Tuning an antibody Fv against uteroglobin

The target, simian uteroglobin: MFMHPGASAEICPSFLEVIKTLFMGTPSNYEAAMEPFSPDQDMSEAGAQLKMMVDTLPQKARDSIMKLLEKIIKSSLCN

The starting antibody Fv: VH: QVQLVQSGAEVKKPGASVKVSCKASGYTFTYSFIHWVRQAPGQGLEYMGWIIENSGRTNYAQKFQGRVTMTRDTSISTVYMEVRRLRSDDTAVYYCATDHYYNIVWGQGTLVTVSS VL: DIVMTQSPSSLSASVGDRVTITCRASQNVYNYLHWYQHEPGKAPKLLIYAANNRAGGVTSRFSGSGSGTDFTLTISTLQPEDFATYYCLQVYRYPRTFGGGTKVDIK

Predicted structure:
């Protein structure tokens, strides 16, 4: 996804992939999504802790957050 | 529902190349990684690597580095996996798969037979 | 790479038996371990995700336990449809790695 039609270039596709994998991916997906940003060890450890916390959320909650994300990126406030 | 449909079986000679396709359909916002896994006759499942459909970024397990290339065509929601310089021990069923939350959705598999 | 050591590689059992299969990771994978059932000619079928969660539609005779490096799949009362090969898969780090498999045969 480069940008959805009509979207501004301000939405970073690589950052969107990080958010998608945080809520819907495995730790391995999340690690791969973070790689282009060259996180240092402290950033990687913090990210891993965050990922594990998110994985404790019920699937319904994670699904709802992903629906909200989709609404946000399509919103005129962000385009 | 996310579905993965792979190209049909192939018979190749040693030294040739094979390119297997994997077409995705269904809700595309959640799918981004396509994984490839193979199983040789009488062997276990073997992870080959992944491609991110949107960006085209790839990662190959070390065993396959240099012989495997994954590409994609986003206009038709299809990824490709190519194995070059085929050997008889590349005979296997090749699967594409994608993550859907904690689950992995699998393609139907593609038998590649390498024989003289 | 994280090595997944699965045991036994094969076993023979009768319908009604309790079957246990183990998987050991070479490093901590927390609970990011899945169990698959695989029959030749079919795609692998997810049984257990995240160490101990049963996938949708999977009967309660399948259960998973463990965390960190040691994991177990249990079939409480083996049925005729359960004769297959079982694999663990770690999804903590790339490359993802399968265990060597456990073939469950009829005795």
């Amino acid at each position: 996804m480069f940008m959805h039609p009509g979207a501004s270039a301000e939405i970073c596709p690589s950052f969107l992939e990080v958010i998608k994998t945080l809520f819907m991916g495995t730790p391995s997906n999340y690690e791969a999504a973070m790689e282009p940003f060259s996180p240092d060890q402290d950033m990687s450890e913090a990210g891993a802790q965050l990922k594990m916390m998110v994985d404790t959320l019920p699937q319904k909650a994670r699904d709802s957050i992903m629906k909200l994300l989709e609404k946000i990126i399509k919103s005129s406030l962000c385009n | 529902q996310v579905q993965l449909v792979q190209s049909g079986a192939e018979v190749k000679k040693p030294g040739a190349s094979v390119k297997v396709s994997c077409k995705a359909s269904g809700y595309t916002f959640t799918y981004s990684f396509i994984h490839w896994v193979r199983q040789a006759p009488g062997q276990g499942l073997e992870y080959m690597g992944w491609i991110i459909e949107n960006s085209g970024r790839t990662n190959y397990a070390q065993k396959f580095q240099g012989r495997v290339t994954m590409t994609r065509d986003t206009s038709i929601s299809t990824v490709y996996m190519e194995v070059r310089r085929l050997r008889s021990d590349d005979t296997a069923v090749y699967y594409c798969a994608t993550d859907h939350y904690y689950n992995i959705v699998w393609g139907q598999g593609t038998l590649v037979t390498v024989s003289s | 790479d994280i090595v997944m050591t699965q045991s036994p590689s094969s076993l023979s059992a009768s319908v009604g038996d309790r079957v246990t299969i183990t998987c050991r990771a070479s490093q901590n994978v927390y609970n990011y371990l899945h169990w698959y059932q695989h029959e030749p000619g079919k795609a692998p079928k997810l049984l257990i995700y995240a160490a101990n969660n049963r996938a949708g539609g999977v009967t309660s005779r399948f259960s998973g336990s463990g965390s960190g490096t040691d994991f177990t799949l249990t079939i409480s009362t083996l049925q005729p449809e359960d004769f297959a090969t079982y694999y663990c898969l770690q999804v903590y780090r790339y490359p993802r790695t399968f265990g060597g498999g456990t073939k469950v045969d009829i005795k």

Residues are numbered sequentially along each chain, not by an antibody scheme. The site is mostly helical. Target L16 through P36 form a long stretch that includes the loop residue T26 and its neighbors P27, S28 and N29, while positions between target K51 and I73 add a mix of charged, polar and greasy surface.

Every structure and outcome here is a prediction model's plausible guess, and nothing was measured. Each step mutated the best design so far, the incumbent, and was compared with it.

Step 1. Heavy-chain F33N with light-chain Y30L was predicted to bind far worse. Heavy-chain F33, in CDR-H1, had rested against target N29 and A32, and light-chain Y30, in CDR-L1, against target M52. The model could not place the mutant reliably, so there were no new contacts to read. Both mutations removed an aromatic ring, and either could have been responsible.

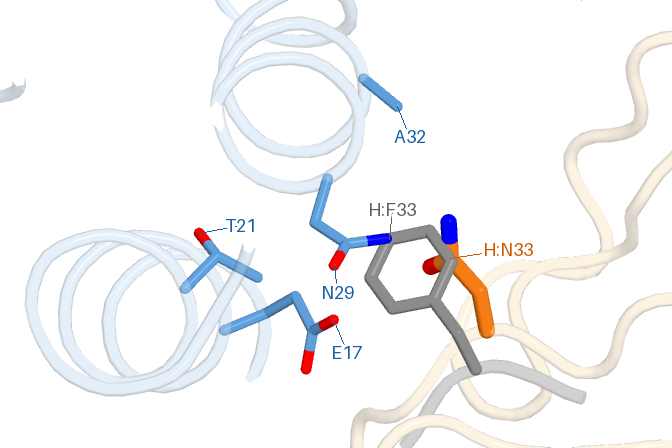
Heavy-chain F33N near target E17, T21, N29 and A32, with the old side chain in gray, the new one in orange and target residues in blue. The close-ups each come from a single predicted structure, whose polar contacts are dashed; a bond that most other predictions lack is treated as absent in the text.

Step 2. Heavy-chain F33P, on its own, underperformed badly in silico. The ring that had covered target N29 and A32 was gone, and no dependable binding geometry emerged. Proline has little reach and also constrains the backbone, so the cost may have come from lost packing, a distorted loop or both.

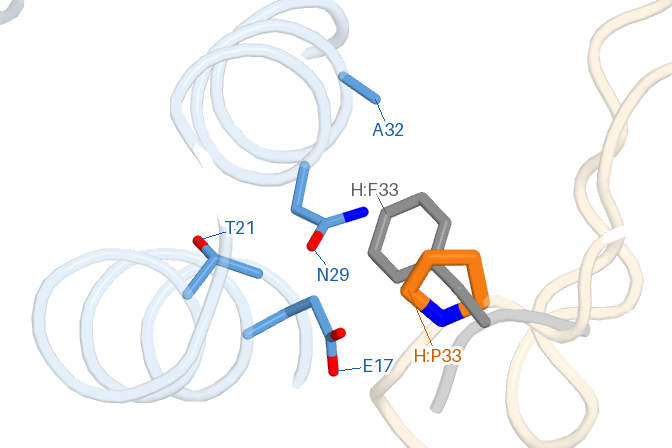
Heavy-chain F33P laid onto the earlier design's pose, with target E17, T21, N29 and A32.

Step 3. Heavy-chain F33Y and light-chain Y92S together gave far worse predicted binding. Light-chain Y92, in CDR-L3, had leaned on target P27 and made a backbone-to-backbone hydrogen bond with target S28. Serine offers little surface to a proline ring, while tyrosine at heavy-chain 33 needs room for an extra hydroxyl. With the mutant's placement uncertain, neither explanation could be checked.

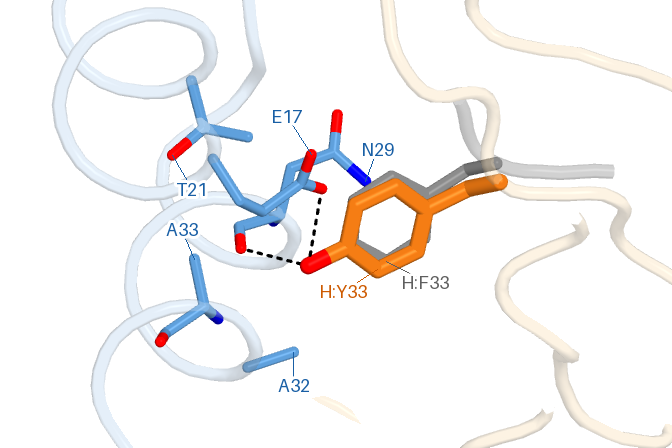
Heavy-chain F33Y with target E17, T21, N29, A32 and A33.

Step 4. Heavy-chain F29Y/light-chain Y32R also underperformed by a wide margin in silico. Heavy-chain F29, in CDR-H1, had nestled among target K20, M66, L69 and E70, a largely greasy setting that may not welcome a hydroxyl. Light-chain Y32, in CDR-L1, had lain against target P27, M52 and D55 and hydrogen-bonded to D55. Arginine can pair with aspartate in principle, but the model found no convincing arrangement for this double mutant.

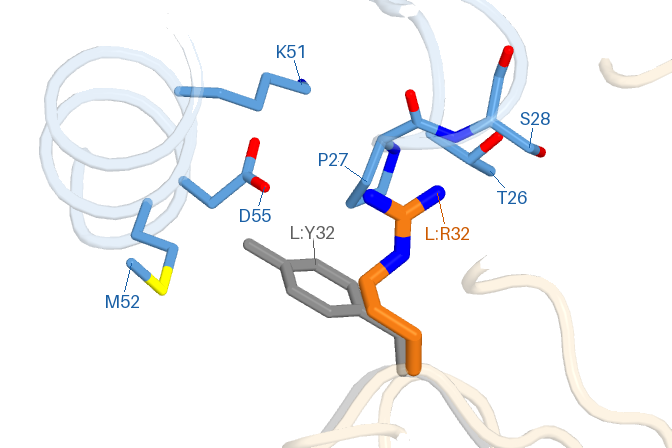
Light-chain Y32R laid onto the earlier design's pose, with target T26, P27, S28, K51, M52 and D55.

Step 5. Heavy-chain R57W, in CDR-H2, was predicted to bind worse. The arginine had formed a salt bridge with target E35, donated a hydrogen bond to the backbone of target A32 and touched target P36. Tryptophan kept only the P36 contact. This edge of the site appears to reward a positive charge and hydrogen-bond donors more than extra hydrophobic bulk.

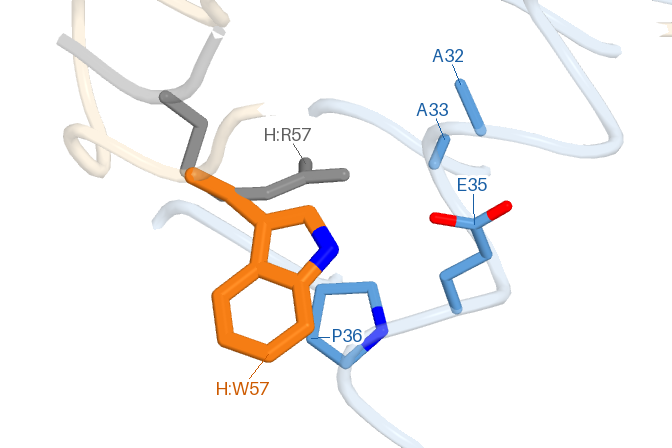
Heavy-chain R57W with target A32, A33, E35 and P36.

Step 6. With heavy-chain D99E, in CDR-H3, the design underperformed in silico. The aspartate had hydrogen-bonded to target N29, whereas glutamate only grazed target T26 and N29. The charge was unchanged, so length was the likely problem: an extra methylene can carry a carboxylate out of position.

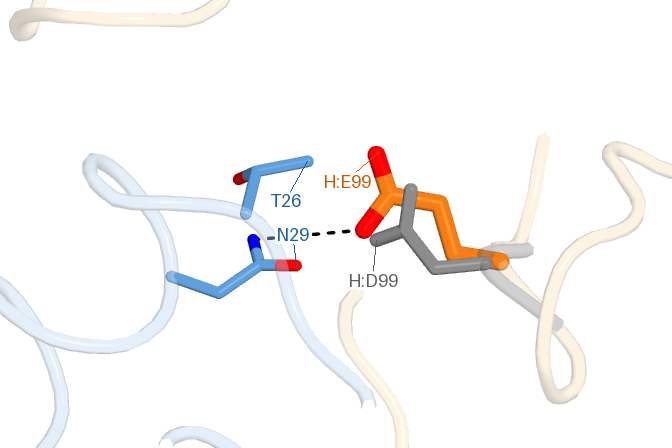
Heavy-chain D99E with target T26 and N29.

Step 7. Light-chain Y32R/R93K was predicted to bind much worse. Light-chain R93, in CDR-L3, had only brushed target S28 and E31, and lysine preserved its charge. Y32R gave up a ring that had both met target P27 and M52 and bonded to target D55. The mutant could not be positioned with any certainty. Suspicion fell on Y32R, shared with step 4, although it was never tested alone.

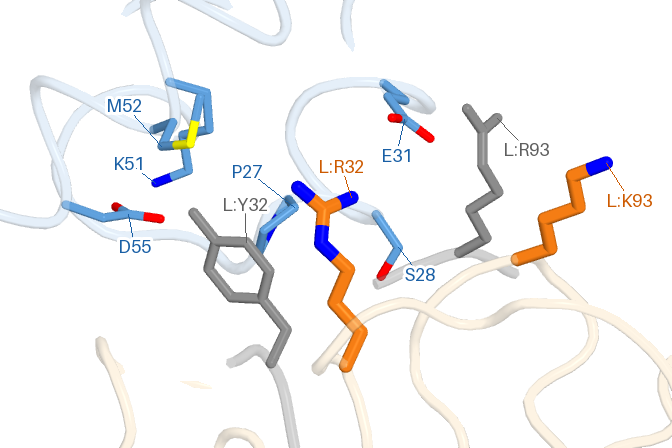
Light-chain Y32R/R93K with target P27, S28, E31, K51, M52 and D55.

Step 8. Heavy-chain Y102G, in CDR-H3, underperformed the incumbent in silico. The tyrosine had lain against target Q59 and hydrogen-bonded to it, while glycine managed only a faint contact with target M24. Losing the reach to Q59 is the simplest explanation, though glycine may also have loosened the loop.

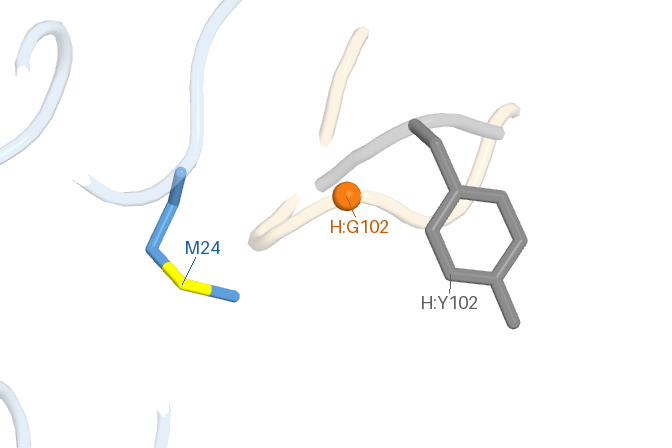
Heavy-chain Y102G beside target M24, with the old binder laid onto the new pose.

Step 9. Light-chain Y92L left predicted binding about the same. Leucine still rested on target P27, and the backbone hydrogen bond with target S28 survived. A hydrophobic side chain of moderate size seemed sufficient here, with no need for a ring or hydroxyl. The incumbent kept its tyrosine.

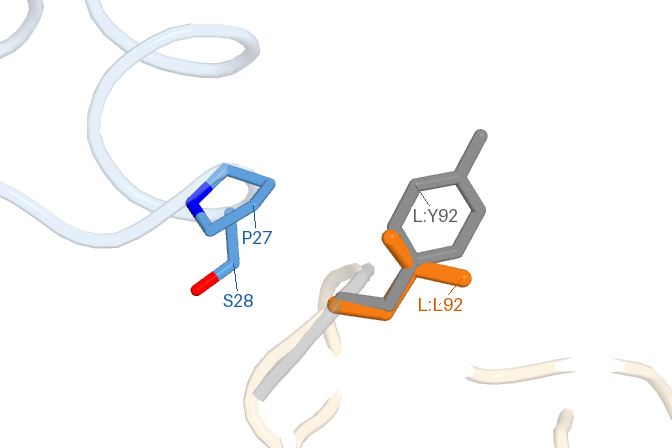
Light-chain Y92L with target P27 and S28.

Step 10. For light-chain Y92H/R93K, the prediction was worse binding. Histidine kept the backbone bond with target S28 but lost the contact with target P27, and lysine skimmed target S28 and E31 just as arginine had. Elsewhere, light-chain Y30 let go of target M52, light-chain V91 lost its backbone-to-backbone bond with target S28, and light-chain Y94 left target A32. Histidine may be too polar to stand in for tyrosine as leucine did, but R93K could have contributed.

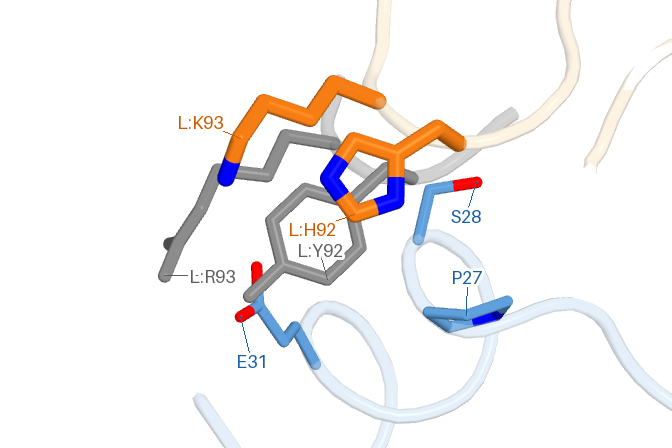
Light-chain Y92H/R93K with target P27, S28 and E31.

Step 11. Heavy-chain F33T plus light-chain Y92F underperformed severely in silico. No trustworthy model of the complex resulted. Phenylalanine at light-chain 92 should still offer target P27 a hydrophobic face, so the likelier cause was the short threonine replacing the ring over target N29 and A32. The pairing left that unproven.

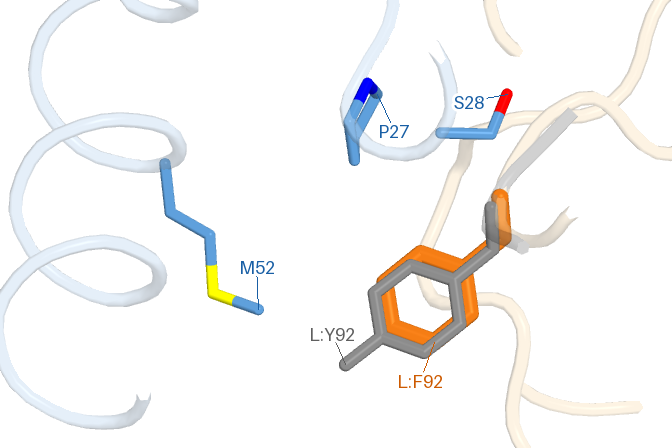
Light-chain Y92F with target P27, S28 and M52.

Step 12. Heavy-chain F33M/D99N was predicted to bind far worse. Both original residues had met target N29, F33 through packing and D99 through a hydrogen bond. Methionine is greasy but lacks a rigid flat face, and asparagine keeps aspartate's size but drops its charge. The mutant's position on the target was too uncertain to show which difference mattered.

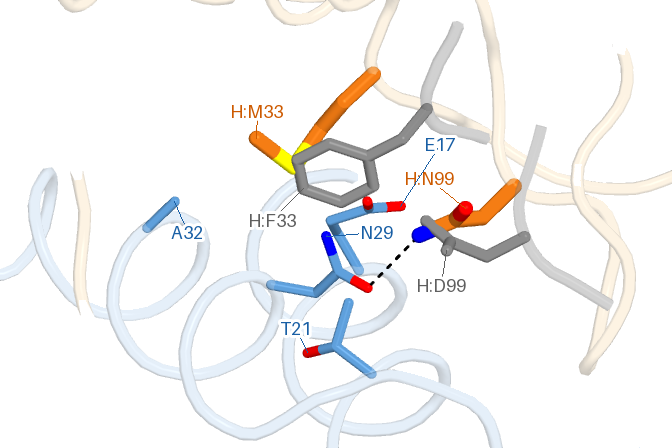
Heavy-chain F33M/D99N with target E17, T21, N29 and A32.

Step 13. Heavy-chain T30A with light-chain Y94F outperformed the incumbent in silico. In CDR-H1, heavy-chain T30 had pressed against target M24, and alanine only grazed target M24 and M66. In CDR-L3, light-chain F94 kept the tyrosine's contacts with target S28 and A32 and traded its hydrogen bond to target N29 for packing. Heavy-chain F33 now reached target T21 and heavy-chain Y102 reached target R62, while light-chain R96 lost its bond to target S28. Trimming the side chains may have let their neighbors settle closer, but neither mutation can be credited alone. Both were carried forward in the new incumbent.

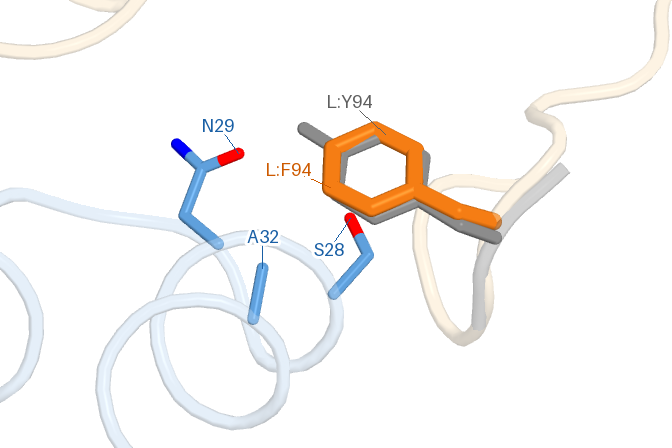
Light-chain Y94F with target S28, N29 and A32.

Step 14. Light-chain R96Y, in CDR-L3, was predicted to bind better. Like the arginine, tyrosine hydrogen-bonded to target T26 and N29, and its ring also lay against target T26 and S28. This uncharged polar patch may suit a neutral side chain that can both bond and pack. Heavy-chain F29 added a contact with target L16 and light-chain F94 a backbone bond to target S28, while bonds from heavy-chain Y27 to target E70 and from the light-chain V91 backbone to target S28 disappeared. Y96 joined the incumbent.

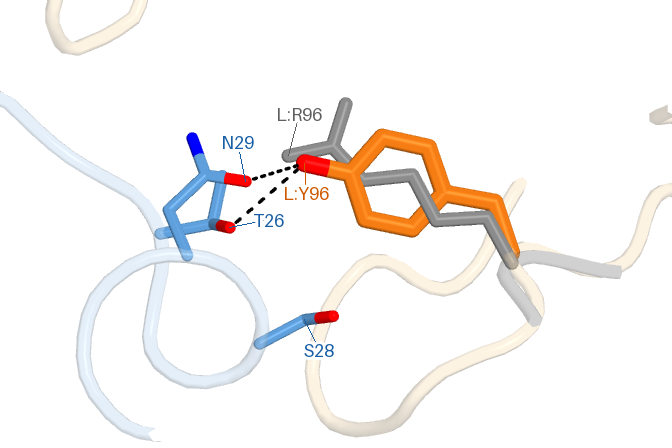
Light-chain R96Y with target T26, S28 and N29.

Step 15. Heavy-chain F33L/light-chain Y96F underperformed heavily in silico. Of the ring's contacts with target T21, N29 and A32, leucine retained only A32. Light-chain F96, lacking a hydroxyl, lost the bonds to target T26 and N29 and lay against target S28 and E31. The binder shifted: heavy-chain D99 gained bonds to target T26 and N29, but heavy-chain F29 came away from target L16 and K20. Either mutation might have unseated it.

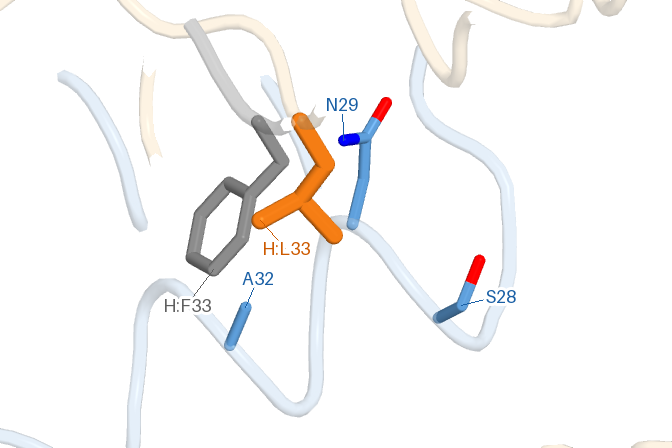
Heavy-chain F33L with target S28, N29 and A32, the old binder laid onto the new pose.

Step 16. Heavy-chain S32N, in CDR-H1, together with light-chain F94Y gave much worse predicted binding. The serine had hydrogen-bonded to target E17, and the longer asparagine bonded to target K20 instead. The restored light-chain Y94 kept the backbone bond to target S28, pressed against that residue and regained its bond to target N29. Meanwhile heavy-chain F29 lost target L16, and the backbone-to-backbone bond between light-chain Y92 and target S28 gave way to one using only Y92's backbone. These contacts do not readily explain so large a drop.

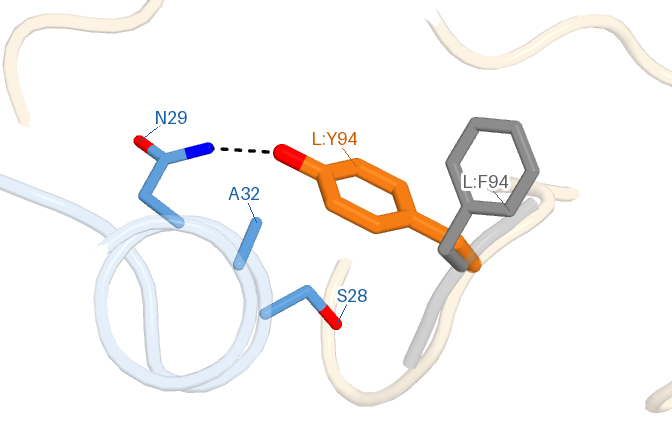
Light-chain F94Y with target S28, N29 and A32.

Step 17. Heavy-chain Y102G/light-chain F94Y was predicted to bind far worse. Glycine gave up the contact with target Q59 and made a backbone-to-backbone bond with target M24. Light-chain Y94 again bonded to target N29, while light-chain Y92 lost its backbone-to-backbone bond with target S28 and light-chain Y96 stopped resting on S28. Y102G alone had cost less in step 8, though on a different background. That hints that the hydroxyl at light-chain 94 disturbs its loop, despite the extra hydrogen bond.

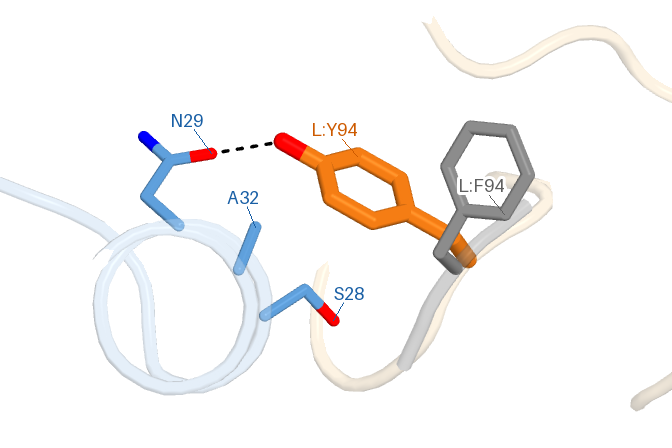
Light-chain F94Y with target S28, N29 and A32.

The best design overall came from step 14 and carried heavy-chain T30A and light-chain Y94F/R96Y. It was predicted to bind far better than the start, with a confidently modelled interface.

Its sequence: VH: QVQLVQSGAEVKKPGASVKVSCKASGYTFAYSFIHWVRQAPGQGLEYMGWIIENSGRTNYAQKFQGRVTMTRDTSISTVYMEVRRLRSDDTAVYYCATDHYYNIVWGQGTLVTVSS VL: DIVMTQSPSSLSASVGDRVTITCRASQNVYNYLHWYQHEPGKAPKLLIYAANNRAGGVTSRFSGSGSGTDFTLTISTLQPEDFATYYCLQVYRFPYTFGGGTKVDIK

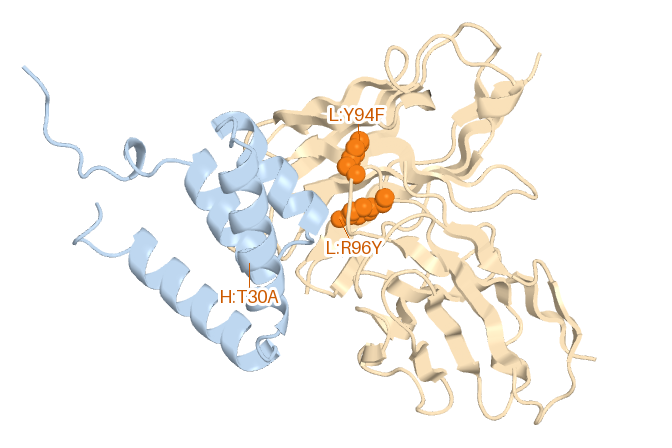
The whole final complex, with the target in pale blue, the binder in pale orange and the side chains that differ from the start as orange spheres.

The predictions favor a binder that closely wraps target T26 through A32. At light-chain 96 they favor tyrosine, which both packs and hydrogen-bonds there. At heavy-chain 99 they prefer aspartate to the longer glutamate for reaching target N29. Heavy-chain 33 is best left as phenylalanine, over target T21, N29 and A32: every design that replaced it fared far worse, though only proline was tested alone. Light-chain 92 seems to need a hydrophobic side chain against target P27, with tyrosine and leucine about equal. Phenylalanine at light-chain 94 and alanine at heavy-chain 30 were favored as a pair.

Around that core, the predictions favor arginine at heavy-chain 57 for target E35 and tyrosine at heavy-chain 102 for target Q59, rather than tryptophan and glycine respectively. On the evidence of paired mutations only, they also support keeping heavy-chain F29 in the patch around target L16, M66 and L69, heavy-chain S32 at target E17, and light-chain Y32 at target P27 and D55. The main things to avoid are stripping rings from these contacts and assuming that a similar side chain, or an extra hydrogen bond, will preserve the predicted fit.